# Shaping a nanobody against FliW

The target is the flagellar assembly protein FliW from Bacillaceae.

Target sequence: MRITTKYHGEVDINPEQILLFPKGIPAFEEETQYTLLPFPNNDWFQILQSTNNPQLGFVTISPFVFFNDYDFLLDDASMEQLGYPSEGSIEILSILTVRDPFEDSTLNLQAPLVINRNEKIGKQLILNDTHYRIRHKISAN

Starting nanobody, numbered sequentially rather than by an antibody scheme: QLQLVESGGGLVQAGGSMRLSCAASRNSEPDLVGWHRQAPGKQRELVAKIFIFITNYADSVKGRFTISRDNTKNTVYLQMNSLKVEDTAVYYCAAAKNPKAWSYWGQGTQVTVSS

Predicted complex (target, then binder):
């Protein structure tokens, strides 16, 4: 399957790589199909790219790279929406806002992306009852 | 195979300083490296980690410990200042391929802080 992207140009993707976000992502609810594309020259960052909107992609990374104690619970509704994932099938990603200098970049820990890799279903959660914020600097000090 | 070798441990008086080194084997440049410690009778805990050049610290060591990297020597350092008796532990260098799993461990180096 071929898709058009702003930063990668035309890319051939395996249809099995397509992730469905049935409710979309907040502010982009109509965009329901995404794929994870590699970030250039780095295996830790990925771009969550809309397959239908070339201009829509989110830079993501596992929040655990920077925040070892990051933790939250999936409520029953989220478990159902994700197809009742097993713990081993869950991938957690956070959207990174890139700054210059890079150490001023921030992660959105309040709204993680949760992906059931087996069912290829994703959802952005909103963590309302925690101390997590939408702009956590990746530099701890 | 990535191999990690710690050095720099020993005996130091409270209030003193010590630098630990973690050398990674040639042809390996781990992006994510962490220093962990295990005091007698306690669980191993992460003390500091460095991802490429971004650093993070446990609350117990913030402002006293500094993690750094010298890529020309493929070595990660832990500078420990204002040492306290409770910093006494075996210190381990570890590297990760996965942020949830520290896959490669050094043998550890003893740090003993005397009062």

Every structure and every effect on binding here is a computational prediction, not a measurement.

## CDR2 and its neighbouring loops

Problem: Binder L32 rests on target W44, binder F51 sits among FliW's W44, F45, I61, V65 and F66, and binder Y57 grazes target N141. What does L32Q+F51I+Y57F do?

Solution: It ranks lower than the start, with no reliable bound structure. Removing an aromatic ring from a hydrophobic patch is a plausible cause, but the three edits cannot be separated.

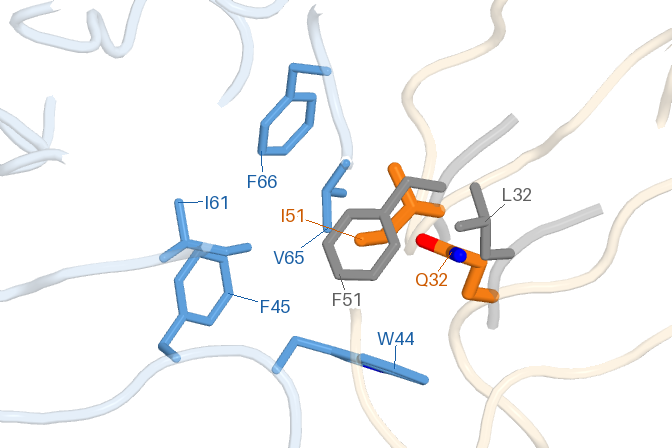
F51I and L32Q near target W44, F45, I61, V65 and F66, with old side chains gray, new ones orange and target residues blue. In every panel, a dashed line is a polar contact in that particular model; a bond that most other predictions lack is treated as absent in the text.

Problem: In CDR2, binder I54 lies against target F66, E103, I138 and S139. How does I54V, one carbon smaller, fare?

Solution: Predicted binding is reduced, and the nanobody's placement becomes uncertain. With the loop as it stands, valine may fill this space less well.

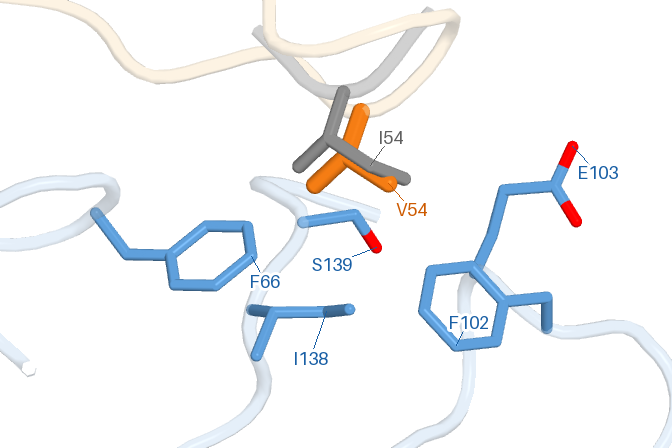
I54V among target F66, F102, E103, I138 and S139.

Problem: Binder K49 hydrogen-bonds to the backbone of target F64 and V65 and leans on target F66. What follows from K49N?

Solution: This is a poorer predicted binder, lacking a dependable pose. Asparagine can donate hydrogen bonds too, but probably cannot match lysine's reach.

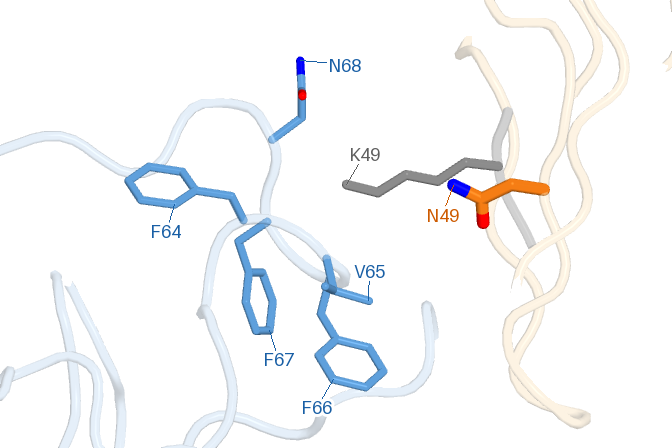
K49N beside target F64, V65, F66 and N68.

Problem: Binder L32 touches target W44, binder N56 hydrogen-bonds to the backbone of target F66 and I138, and CDR3's P99 meets target W44, F64 and V65. What about L32I+N56S+P99K?

Solution: The design ranks lower, and no clear interface emerges. A charged lysine may suit those hydrophobic neighbours badly, though either other edit could contribute.

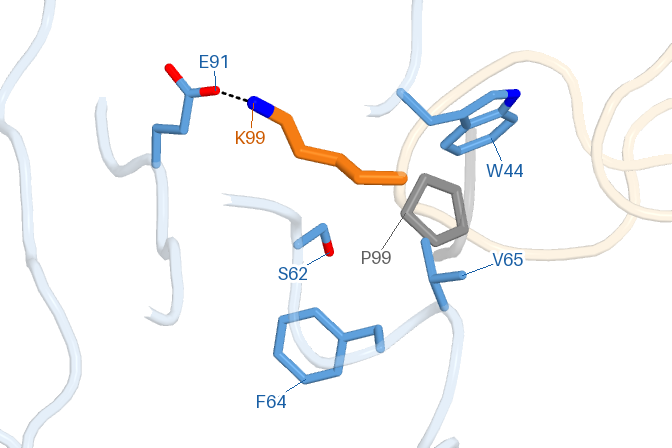
P99K near target W44, S62, F64 and V65.

Problem: Binder T55 only brushes target I138 and S139. What happens with the larger ring of T55Y?

Solution: Predicted binding is reduced, with no trustworthy pose. Threonine's faint contacts do not explain the result.

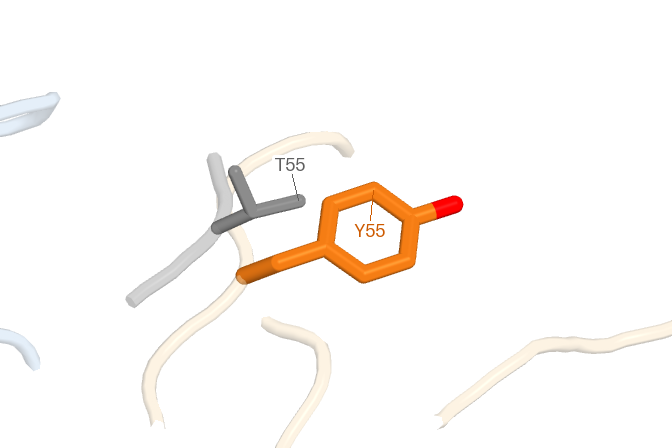
T55Y, with no target residue close enough to draw.

Problem: Binder N56 hydrogen-bonds to the target backbone at F66 and I138. How does the nonpolar N56V compare?

Solution: It ranks higher and becomes the running best. V56 nestles against target F66 and N141, while binder F53 gains contact with target E103 and binder K49 loses its packing against target F66. A compact hydrophobic group seems to suit this spot, perhaps because burying a polar amide costs more than its hydrogen bonds repay.

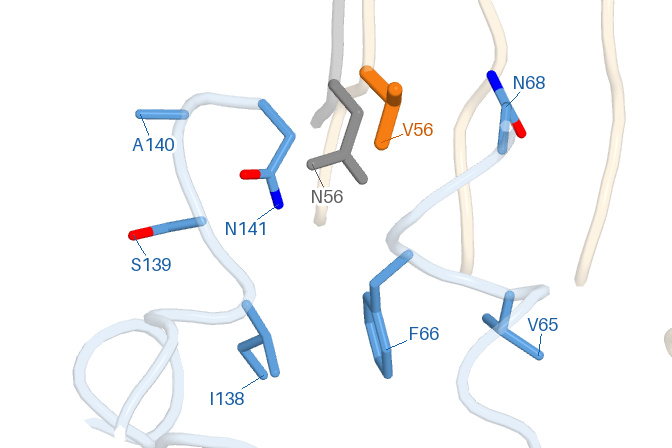
N56V near target F66, I138 and N141.

## Around FliW's W44 and F64

Problem: CDR1's D31 both hydrogen-bonds to and rests on target W44, which binder P99 also touches. What do the bulkier, greasier side chains of D31M+P99F bring?

Solution: Predicted binding is greatly reduced, and the complex cannot be modelled with confidence. Crowding around the tryptophan is one possible cause, the loss of aspartate's hydrogen bond another.

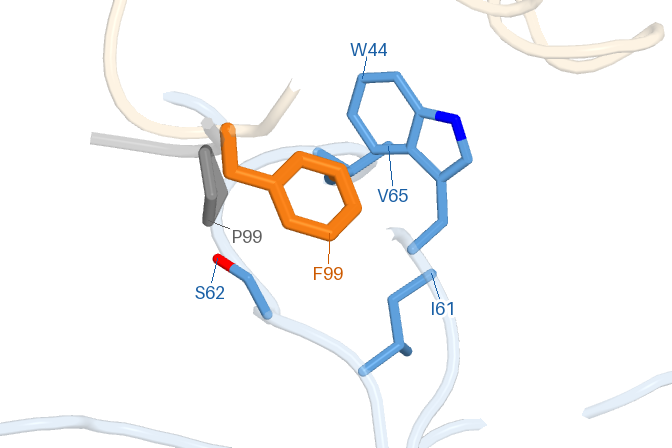
P99F beside target W44, I61, S62 and V65.

Problem: Binder K49 now hydrogen-bonds to target N68 as well as the target backbone at F64 and V65, while binder K100 has no lasting contact. Where does K49Q+K100T rank?

Solution: Far lower, without a convincing bound arrangement. Given the K49N result, losing the length or charge of K49 is the likelier cause, although K100T is not tested alone.

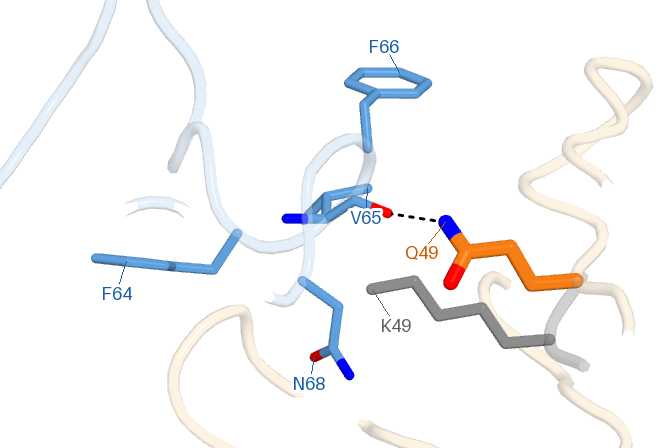
K49Q near target F64, V65, F66 and N68.

## From FliW's F102 and E103 across to W44

Problem: Binder F53 lies against target F102 and E103, and binder T55 now skims target A140 and N141. What is the effect of F53T+T55P?

Solution: The result is a far better predicted binder, and both edits join N56V in the running best. T53 hydrogen-bonds to target E103, and the backbone of P55 to target N141. Binder F51, I52 and I54 all gain contact with target F102. The smaller threonine may let the loop settle closer while proline steadies it, but this trial cannot divide the credit.

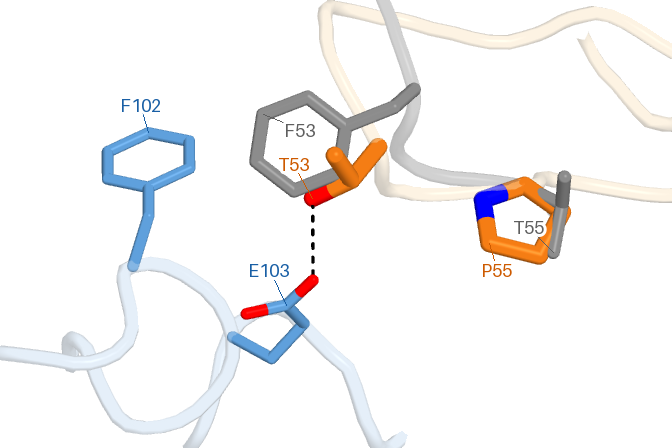
F53T and T55P with target F102 and E103.

Problem: Binder D31 and P99 both touch target W44, and binder F51 now spans FliW's W44, F45, I61, V65, F66 and F102. How does D31A+F51P+P99L turn out?

Solution: It ranks far lower and yields no credible pose. Proline cannot replace the broad surface of F51 and may distort CDR2, though the other edits could also matter.

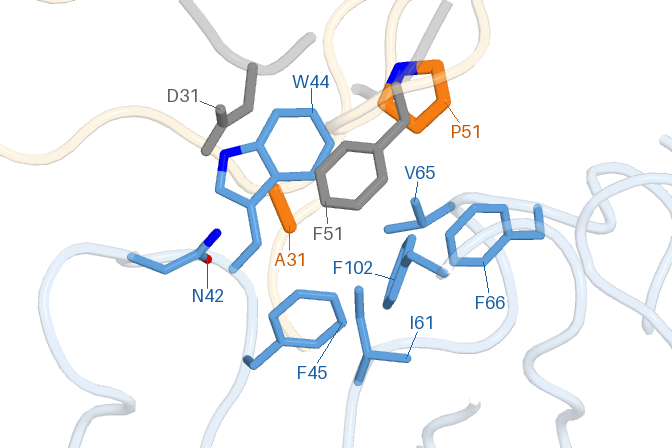
F51P and D31A near target W44, F45, V65, F66 and F102.

Problem: Binder P99 rests on target W44. What does the single edit P99N do?

Solution: Predicted binding is reduced. N99 keeps that contact and adds target S62, so contacts alone do not account for the drop. Proline's rigidity may help shape CDR3, which would also fit the trials with lysine, phenylalanine and leucine here.

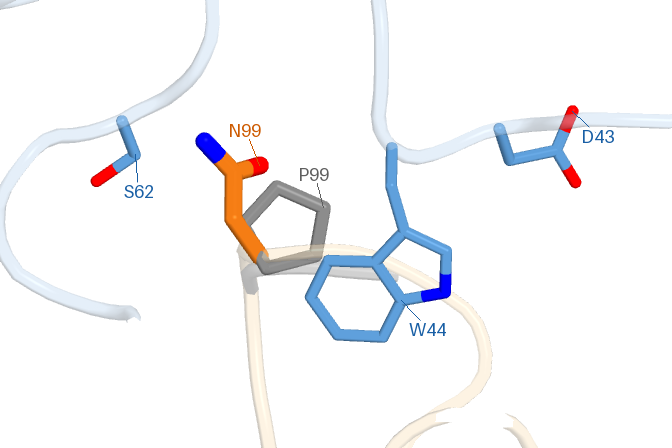
P99N beside target D43, W44 and S62.

Problem: Binder T53 hydrogen-bonds to target E103. What comes of T53P?

Solution: The design is a far poorer predicted binder. P53 still touches target E103, but the hydrogen bond is gone. Binder F51 and I52 lose target F102, and binder K97 loses a backbone hydrogen bond to target W44. New contacts, including a hydrogen bond from binder D31 to target W44, do not compensate. Threonine's bond to the glutamate likely helps position the whole loop.

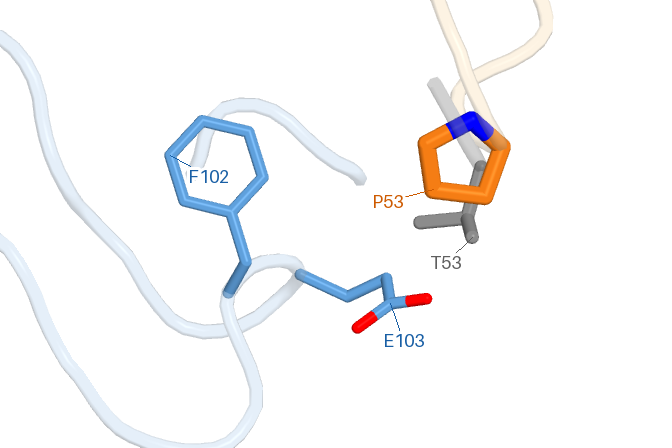
T53P next to target F102 and E103.

## CDR1 and CDR2 together

Problem: Binder L32 touches target W44, binder T53 bonds to target E103, and binder V56 meets target F66. How does L32M+T53M+V56I compare with the running best?

Solution: It ranks lower. M32 adds target V65 and I56 keeps target F66, but M53 hardly reaches target E103. Binder F51 and I52 again lose target F102, and binder P55 loses its bond to target N141. The resemblance to T53P points toward the missing threonine, without proving it.

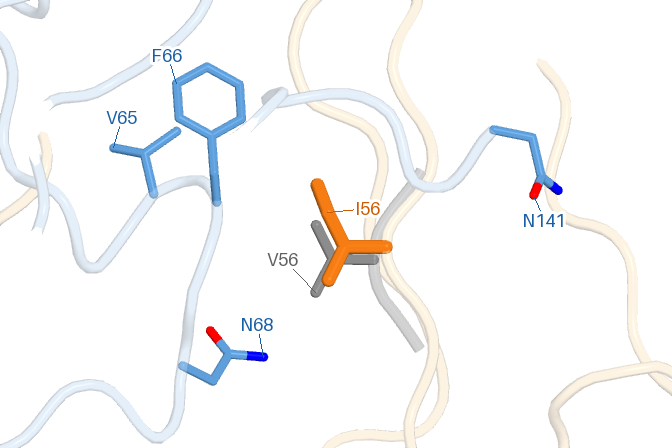
V56I near target V65, F66, N68 and N141.

Problem: Binder P30 has no stable contact, binder I52 touches target F45 and F102, and binder I54 touches target F66, F102, E103 and I138. What does P30N+I52L+I54V change?

Solution: Predicted binding is improved, and all three edits are carried forward. N30 hydrogen-bonds to the backbone of target N41 and rests against target N42, while L52 and V54 keep their predecessors' partners. Binder V56 regains target N141, and binder D31 eases off target W44. The new CDR1 contact may explain the gain. I54V ranked lower alone, so the remodelled loop may now tolerate it, or its companions may outweigh its cost.

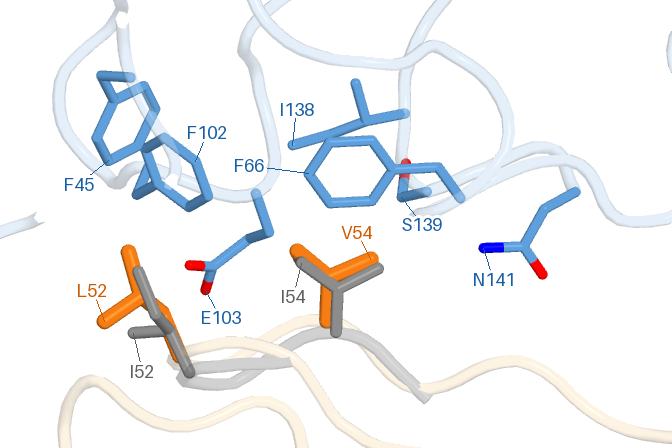
I54V and I52L among target F45, F66, F102, E103 and I138.

Problem: Binder D31 now only grazes target W44, binder T53 bonds to target E103, and binder V56 contacts target F66 and N141. What about D31L+T53I+V56A?

Solution: Predicted binding is sharply reduced. L31 finds no steady partner, I53 just brushes target E103, and A56 scarcely reaches target F66. Binder N30 loses both its contacts, and binder F51 loses target F102. Isoleucine lacks threonine's hydroxyl and alanine is probably too small, so both may contribute.

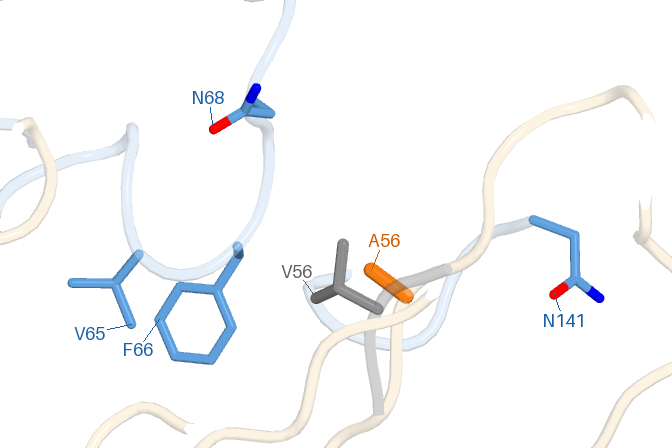
V56A beside target V65, F66, N68 and N141.

Problem: Binder N30 engages target N41 and N42, binder F51 fills the hydrophobic patch, and binder V56 meets target F66 and N141. Where does N30R+F51I+V56I land?

Solution: It ranks far lower, with no reliable model of the complex. Every trial replacing F51 has this difficulty, suggesting that the ring matters, though none changes it alone. Arginine may also be too long for the site N30 occupies.

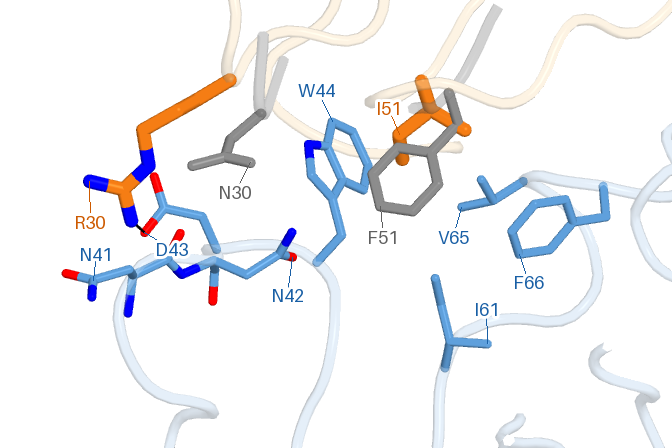
F51I and N30R near target N41, N42, W44, V65 and F66.

## The whole interface

The overall best design carries P30N+I52L+F53T+I54V+T55P+N56V. It ranks far higher than the start, and its interface is predicted with confidence.

Final sequence: QLQLVESGGGLVQAGGSMRLSCAASRNSENDLVGWHRQAPGKQRELVAKIFLTVPVYADSVKGRFTISRDNTKNTVYLQMNSLKVEDTAVYYCAAAKNPKAWSYWGQGTQVTVSS

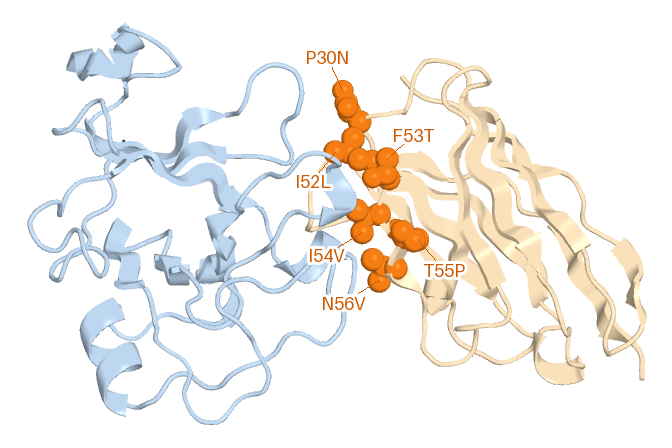
The final complex, with the target pale blue, the binder pale orange and side chains that differ from the start as orange spheres.

The predictions favor a binder led by CDR2. Aromatic F51 sits at the centre, against FliW's W44, F45, I61, V65, F66 and F102, with aliphatic side chains at binder positions 52, 54 and 56 extending the packing. Valine is the best residue tried at 56. Binder L32, A96 and a rigid P99 gather around target W44.

Around that core, they favor well-placed hydrogen bonds: a long lysine at 49 to target N68 and the backbone of target F64 and V65, a small hydroxyl-bearing threonine at 53 to target E103, the backbone of P55 to target N141, and asparagine at 30 to target N41. The last two residues are supported only by combined edits.

They disfavor shortening binder K49, putting a nonpolar residue at 53, or replacing binder P99, and probably removing the ring of F51. Extra hydrophobic bulk is no dependable route to better predicted binding here, and a new contact is worth judging by what the rest of the loop keeps or loses.